# Mutating a nanobody against flavin reductase

A phenylalanine on a helix of the target, flavin reductase from an Acidimicrobiia bacterium, offers its ring to the nanobody studied here. Around it lie several glutamates, a leucine and a strand bearing a tyrosine.

Target: MTVVTSAHGGEASGMTVSAFSSVSMDPPLVLVCLTRGKPTTDLIEGSRRFVVNILAADQQTVSDQFAYLDAEERLFSVAYEQDDTGLPVLDGAVAHLVCRVQRTEEAGDHLIFIGEVESGDVSDGDPLLYYRGAYLG

Starting nanobody: QVQLQESGGGLVQAGGSLRLSCAASGYTVSTYDSGWYRQAPGKEREFVAAIIGVGFRNYADSVKGRFTISRDNAKNTVYLQMNSLKPEDTAVYYCAAKYQRGSNEIYWGQGTQVTVSS

Predicted complex (target, then binder):
């Protein structure tokens, strides 16, 4: 499970996203799929920047908060740091990827953001797994 | 010891303005995220606004464009400027603070009543 975070126009938020994939190693590309018209989606469109936070096994509460809290409250509810451009990076994640949007594709009620990875970090620990949830039920 | 004290509440006519203050002690407001919540009778406490990180300002949709959160680091105080008040804004308003890193603990003030008459 991931949380995608972004900031634009003096606002910041994030959204729980399971639709994450590697795309390319050279250049390093990933994709994330977000519902159109959501606050976090609009932030990414505006800034063309996002962070993929790969959640740790003990971060189920964070996953739920970024799915169910109103977008404007989410960052107030968690521990985070900011990168040198002010993008939120969640504490305790097993990895994070700081991305610049290379391309945006419309796909029904979602946008696909293809991002070039500019920096990242990896920690020891087990990732949070999602099984028999919204995709399977 | 972390303490938050709200002030500036009161009775105001619809369309009017109030400025709430939250005086902080036991911590420095620049190292914490600051927020305002409110609770109307018979309802759950709801998020109103926060100033977080390097100064991102998030607002509930119901107050966006009417309310402005700010902080004054020299006075160790957080403000909520409330303009174009509506009867629906009637509630007890609570100041909240959270250390930005390493903890999810939220510290709360005791609340200040805002009443908006039609």
């Amino acid at each position: 499970m991931t949380v995608v975070t972004s900031a634009h126009g003096g606002e910041a938020s994030g959204m729980t996203v399971s639709a994450f994939s590697s795309v390319s190693m050279d250049p390093p590309l990933v994709l994330v799929c977000l519902t159109r018209g959501k606050p976090t989606t609009d932030l990414i469109e505006g800034s063309r920047r996002f962070v993929v936070n790969i959640l740790a096994a003990d971060q189920q509460t964070v996953s739920d908060q970024f799915a169910y809290l109103d977008a404007e409250e989410r960052l107030f509810s968690v521990a985070y740091e900011q990168d040198d451009t002010g993008l939120p990076v969640l504490d305790g994640a097993v990895a994070h990827l700081v991305c610049r949007v290379q391309r945006t594709e419309e796909a029904g009620d979602h946008l696909i953001f293809i991002g070039e990875v500019e920096s990242g970090d990896v920690s020891d620990g087990d990732p949070l797994l999602y099984y028999r949830g919204a995709y399977l039920g | 010891q972390v303490q938050l004290q709200e002030s500036g509440g009161g009775l105001v006519q619809a369309g009017g303005s109030l400025r709430l203050s939250c005086a902080a002690s036991g911590y420095t407001v620049s190292t914490y995220d600051s927020g305002w919540y409110r609770q109307a009778p018979g309802k759950e406490r709801e998020f109103v606004a926060a100033i977080i990180g390097v100064g991102f300002r998030n607002y509930a949709d119901s107050v966006k464009g009417r309310f402005t959160i700010s902080r004054d680091n020299a006075k160790n105080t957080v403000y909520l400027q409330m303009n174009s008040l509506k009867p629906e804004d009637t509630a007890v308003y609570y100041c909240a603070a959270k250390y930005q890193r390493g903890s999810n603990e939220i510290y709360w003030g005791q609340g200040t009543q805002v009443t908006v008459s039609s």

Numbering runs sequentially along each chain, without an antibody scheme. That phenylalanine is target F76, initially contacted by binder D33, Y37, A50, A96, K98 and I106. All structures and binding effects below are computed, with none measured in a laboratory. Each variant is made from and compared with the current lead, the best design so far.

## I52Q

What happens when glutamine replaces binder I52 in CDR2?

Prediction: The modelled interaction gets stronger, and this variant becomes the current lead. Isoleucine only rests against target L75. Glutamine keeps that contact, reaches F76 and hydrogen-bonds to the L75 backbone. Its amide probably helps by satisfying a polar backbone group within a hydrophobic patch.

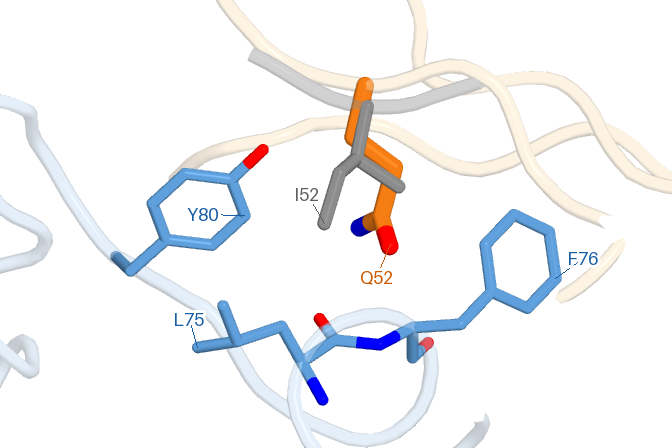
I52Q, with the old side chain gray, the new one orange, and target L75, F76 and Y80 blue. The close-ups each come from a single predicted structure, whose polar contacts are dashed; some don't hold up in repeat predictions, and the text doesn't count them.

## Q52A

How does alanine fare at the same position?

Prediction: The modelled interaction gets much weaker, so Q52 stays. No reliable binding pose emerges. A methyl group is presumably too short to supply the packing on target L75 that both isoleucine and glutamine provide.

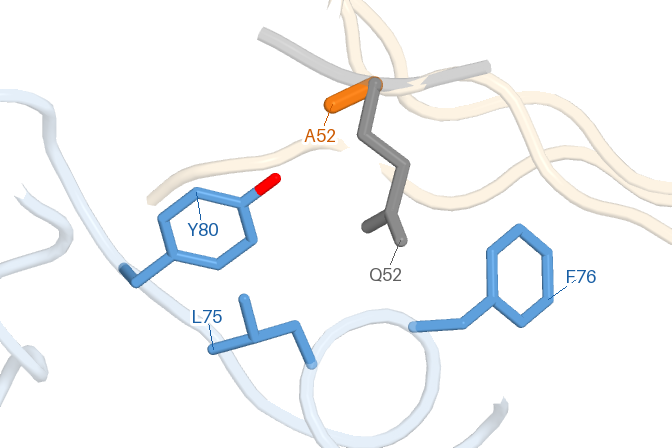
Q52A beside target L75, F76 and Y80.

## N58R

What does arginine do in place of binder N58 in CDR2?

Prediction: It greatly weakens the modelled interaction and is dropped. Asparagine lies against target E72 and hydrogen-bonds to the backbones of A12 and E72. The variant cannot be placed confidently. Despite its complementary charge, arginine may be too long for this spot.

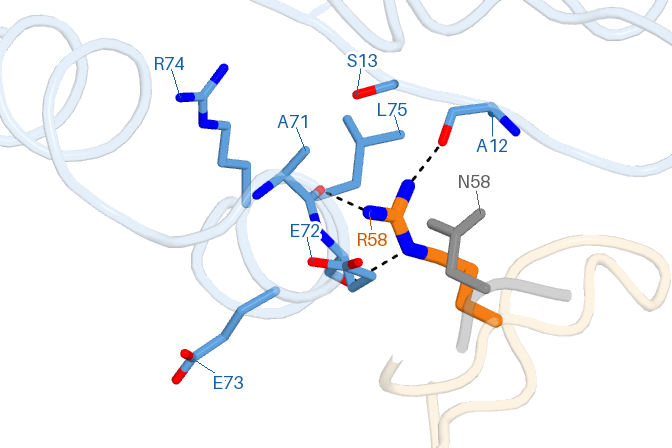
N58R with target A12, E72 and neighbouring residues.

## Q100G

What follows when binder Q100 in CDR3 becomes glycine?

Prediction: The modelled interaction is about the same, and the current lead stands. Glutamine makes a backbone-to-backbone hydrogen bond with target Y80, whereas glycine holds no consistent contact. That bond may contribute little overall.

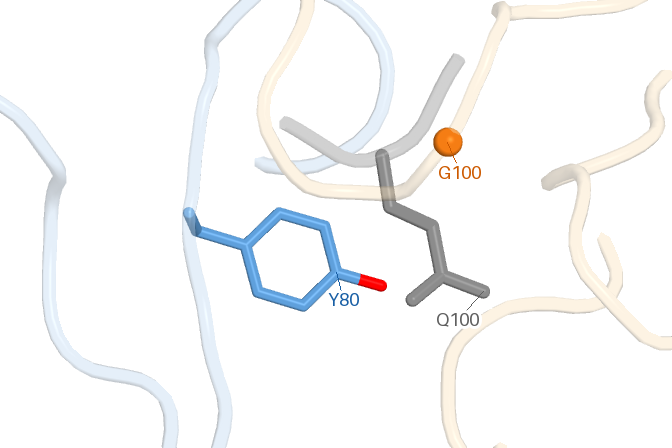
Q100G next to target Y80.

## G35R/I106T

What comes of pairing arginine at binder position 35 in CDR1 with threonine at 106 in CDR3?

Prediction: The modelled interaction becomes far weaker, and neither mutation is kept. G35 grazes target F76 and I106 presses against it, but the variant has no dependable pose. Arginine could crowd the ring, or threonine could reduce its hydrophobic cover; the effects cannot be separated.

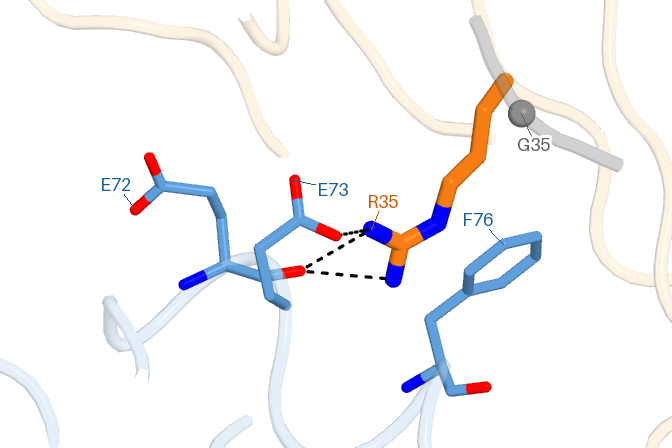
G35R near target E72, E73 and F76.

## R57N/A97Y

How does the binder respond to asparagine at 57 in CDR2 together with tyrosine at 97 in CDR3?

Prediction: The modelled interaction is essentially unchanged, so the current lead remains. Position 57 keeps its main-chain hydrogen bond to target G10, and position 97 still only brushes F76, which may explain the tolerance. Binder K64 loses its salt bridge to target E11 without evident net cost.

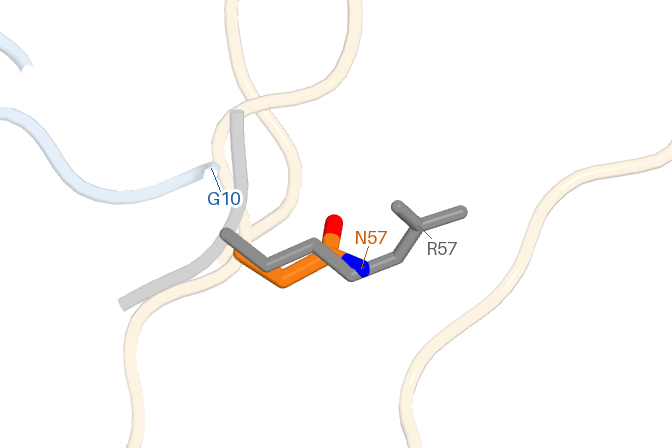
R57N beside target G10.

## N58L

What is the effect of leucine at binder position 58?

Prediction: A much weaker modelled interaction results, and N58 is retained. The pose becomes uncertain. Leucine is close to asparagine in size, but its side chain cannot hydrogen-bond to the backbone of target A12 or E72, suggesting that polarity matters here as well as fit.

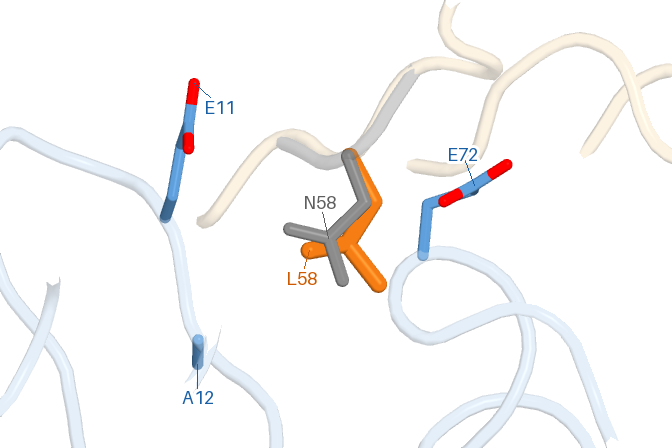
N58L laid onto the earlier design's pose, with target E11, A12 and E72.

## D33G

What happens when binder D33 in CDR1 becomes glycine?

Prediction: The modelled interaction weakens sharply, so D33 stays. Aspartate contacts target F76 and Y80 and hydrogen-bonds to Y80; glycine scarcely reaches F76. Binder Q52 also loses its hold on target L75, and binder G53 its bond to Y80. New backbone bonds from the target to binder K98 do not compensate. D33 thus seems to organise neighbouring contacts.

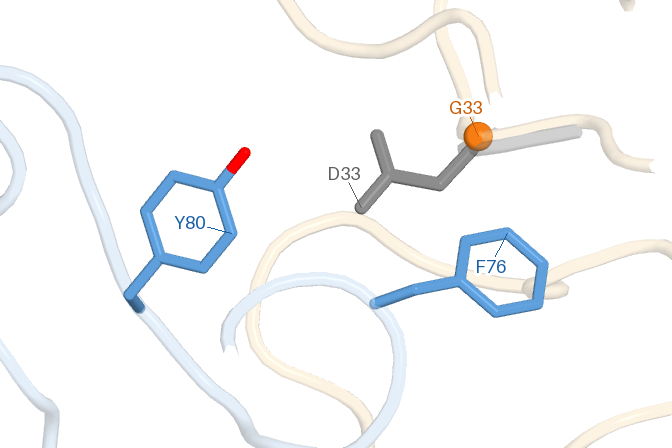
D33G with target F76 and Y80.

## Y59F/G102K

What do phenylalanine at binder position 59 in CDR2 and lysine at 102 in CDR3 do together?

Prediction: They strengthen the modelled interaction, and both enter the current lead. Position 59 hardly meets target E72 before or after. Position 102 exchanges a backbone hydrogen bond to target D91 for a glancing contact with A79. These contacts do not explain the gain, and neither mutation can be credited alone.

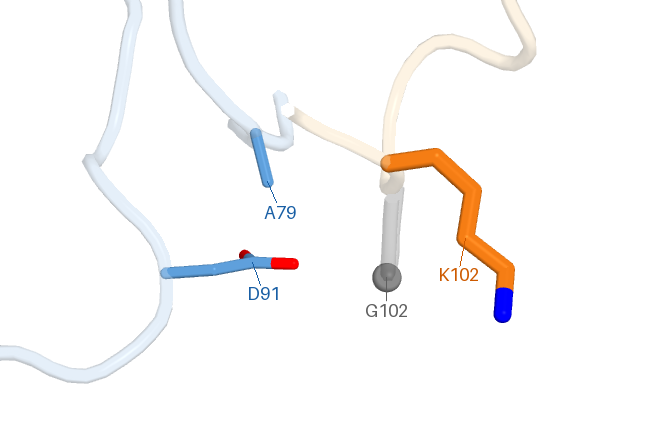
G102K near target A79 and D91.

## S103G

How does glycine fare in place of binder S103 in CDR3?

Prediction: The modelled interaction gets weaker, and serine is kept. Serine sits against target V78 and A79, while glycine merely skims A79. Binder Q52 also loses a bond it makes to the target F76 backbone in the current lead. Reduced packing and a looser loop are plausible causes.

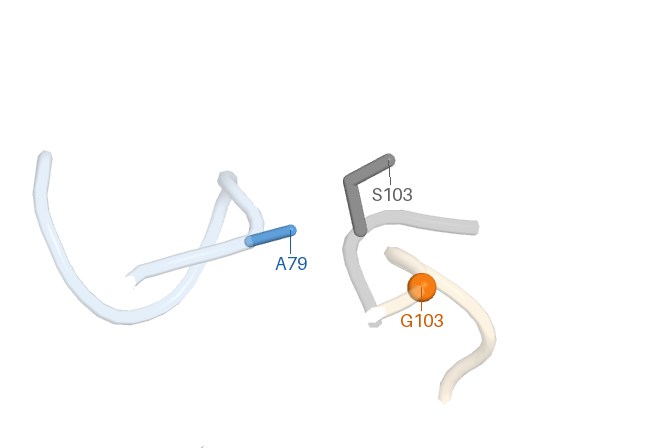
S103G by target A79, with the old binder laid onto the new pose.

## K98Y

What does tyrosine do in place of binder K98 in CDR3?

Prediction: It makes the modelled interaction far weaker and is discarded. Lysine lies against target F76 and hydrogen-bonds to the V78 backbone, a double role suited to a flexible hydrocarbon chain ending in an amine. The variant lacks a trustworthy pose, perhaps because a rigid ring cannot follow that path.

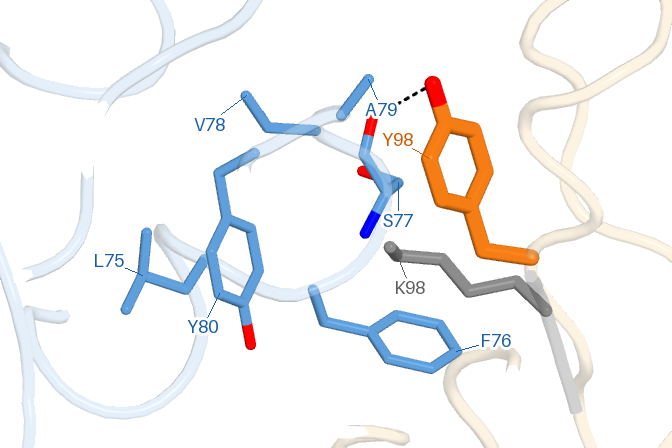
K98Y along target L75 to Y80, including F76 and V78.

## K98F

What about phenylalanine at binder position 98?

Prediction: Again the modelled interaction is much weaker, and K98 remains. No convincing pose is found. With or without a hydroxyl, an aromatic ring appears unable to replace lysine's contacts with target F76 and V78.

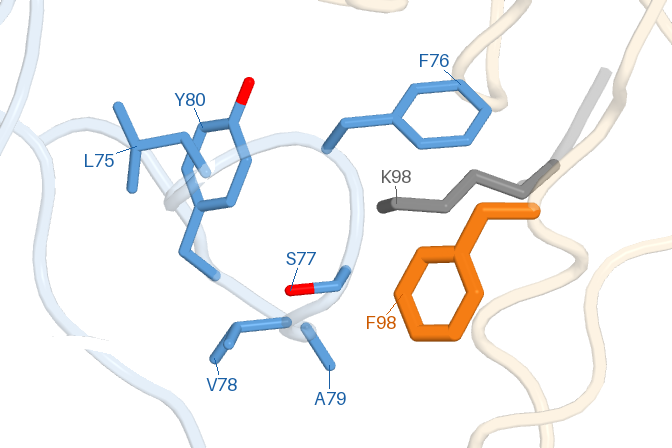
K98F along target L75 to Y80, including F76 and V78.

## N58R in the Y59F/G102K background

How does arginine at binder position 58 behave now that the current lead carries Y59F/G102K?

Prediction: The modelled interaction gets far weaker here too, so asparagine stays. N58 bonds to the target A12 backbone and contacts E72, whereas the arginine variant again has no reliable placement. The repeat suggests a local misfit.

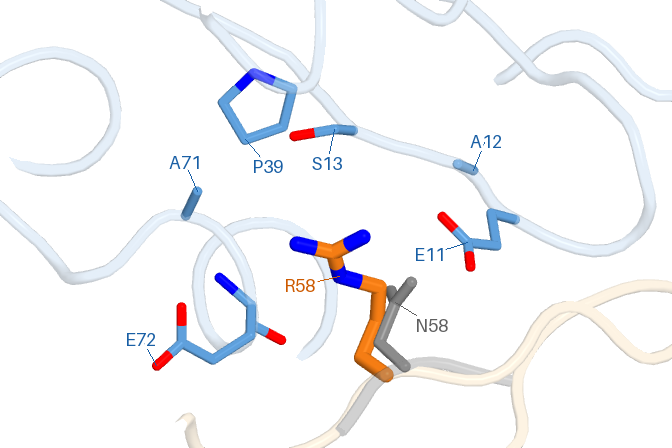
N58R among target residues including E11, A12 and E72.

## Q52I

What happens when binder position 52 returns to isoleucine?

Prediction: The reversal weakens the modelled interaction, and Q52 is retained. In the current lead, glutamine touches target L75 and F76 and hydrogen-bonds to both backbones and to Y80. Isoleucine keeps only the L75 packing. Although binder N58 regains a bond to the target E72 backbone, glutamine's network appears more valuable.

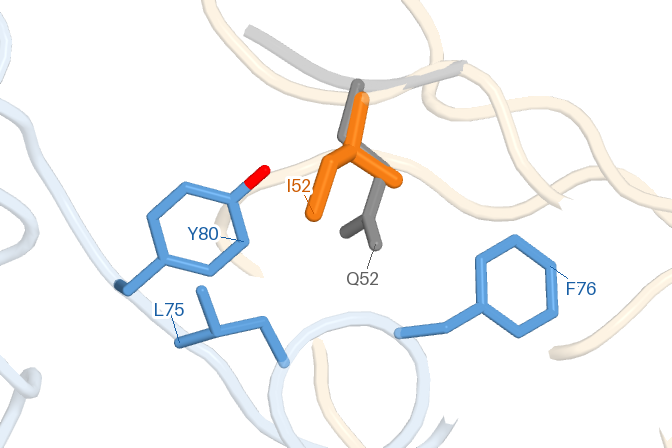
Q52I beside target L75, F76 and Y80.

## R101Y

What is the effect of tyrosine in place of binder R101 in CDR3?

Prediction: The modelled interaction holds roughly level, and the mutation is not carried forward. Both residues contact target E81. Tyrosine adds Y80, and binder F56 gains contact with target Q82, so extra contacts need not bring a predicted benefit.

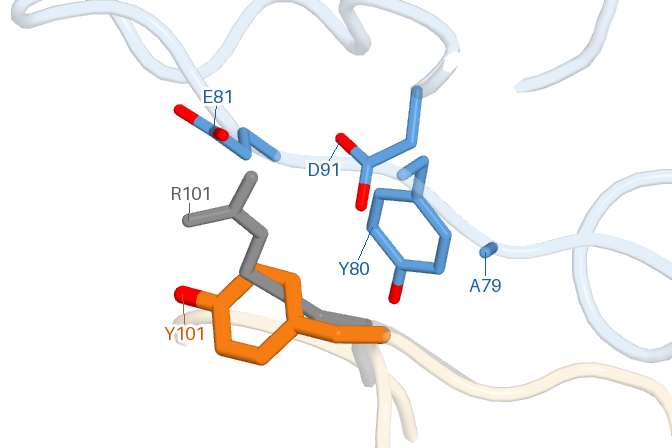
R101Y with target A79, Y80, E81 and D91.

## V54Q

How does glutamine fare in place of binder V54 in CDR2?

Prediction: The modelled interaction grows stronger, making this variant the current lead. The backbone hydrogen bond to target Q82 persists, and glutamine now also rests against that residue. A longer, polar side chain probably suits this polar neighbour better than valine does.

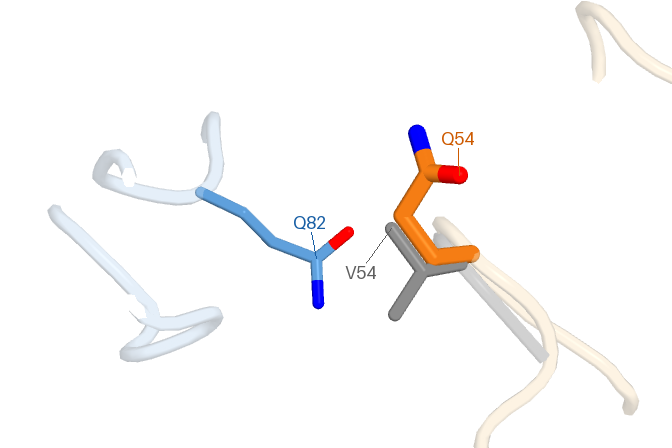
V54Q next to target Q82.

## S103V

What follows when binder S103 becomes valine?

Prediction: The modelled interaction is weaker, so serine stays. Packing shifts from target V78 to A79, while binder Q100 gains a bond to the target Y80 backbone. Valine and glycine both give up V78, suggesting that serine's fit there matters.

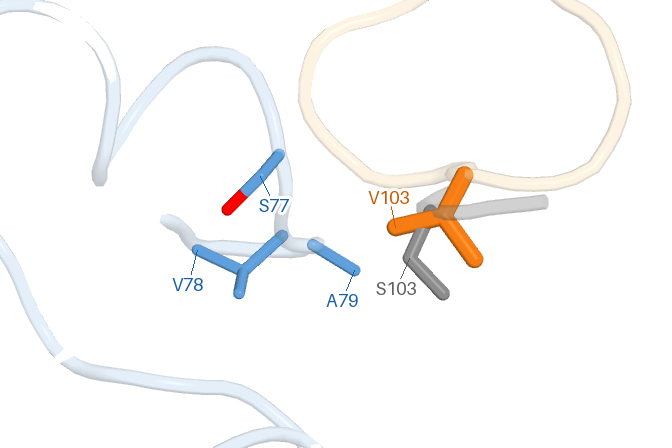
S103V near target S77, V78 and A79.

## F56L/R57L

What do leucines at binder positions 56 and 57 in CDR2 do?

Prediction: Together they weaken the modelled interaction, and neither is adopted. F56 spans target E11, A12, L75, Y80 and Q82, whereas leucine reaches only E11 and A12. Binder G53 also loses its bond to target Y80. Position 57 keeps its backbone bond to target G10, so losing the ring is the likelier cause, though no variant isolates it.

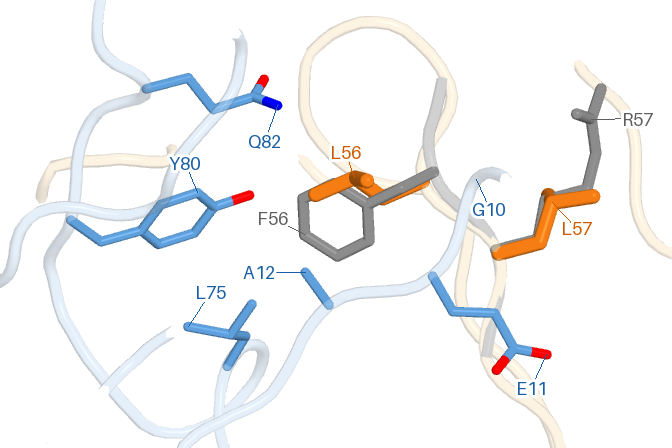
F56L/R57L with target G10, E11, A12, L75, Y80 and Q82.

## I52Q/V54Q/Y59F/G102K

The best design overall carries these four mutations. Its interface is predicted with confidence, and its modelled interaction is much stronger than the starting nanobody's.

Final nanobody: QVQLQESGGGLVQAGGSLRLSCAASGYTVSTYDSGWYRQAPGKEREFVAAIQGQGFRNFADSVKGRFTISRDNAKNTVYLQMNSLKPEDTAVYYCAAKYQRKSNEIYWGQGTQVTVSS

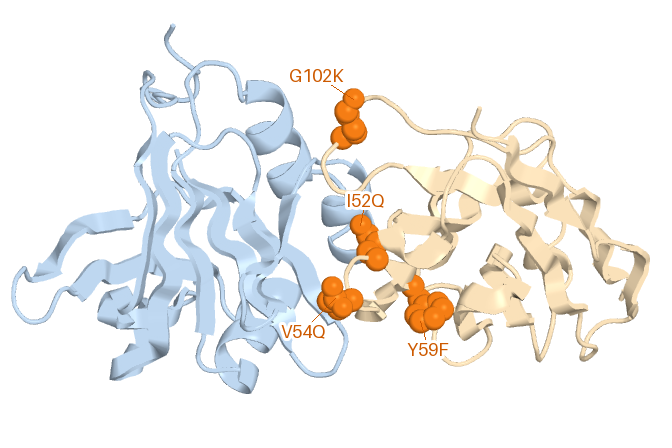
The final complex, with the target pale blue, the binder pale orange, and side chains that differ from the start as orange spheres.

## What this target wants from a binder

The predictions favor a binder that surrounds target F76 while hydrogen-bonding to nearby backbone and to Y80. On the binder, that means aspartate at 33 for target Y80, glutamine at 52 for L75 and F76, a compact asparagine at 58 for A12 and E72, and a flexible lysine at 98 for F76 and V78. Around these, they favor glutamine at 54, serine at 103 and probably an aromatic ring at 56. Y59F/G102K is supported only as a pair, while positions 57, 97, 100 and 101 appear more tolerant.

They argue against trimming binder 33 or 52 to a tiny residue, arginine or leucine at 58, aromatic rings at 98, glycine or valine at 103, and the pairs G35R/I106T and F56L/R57L.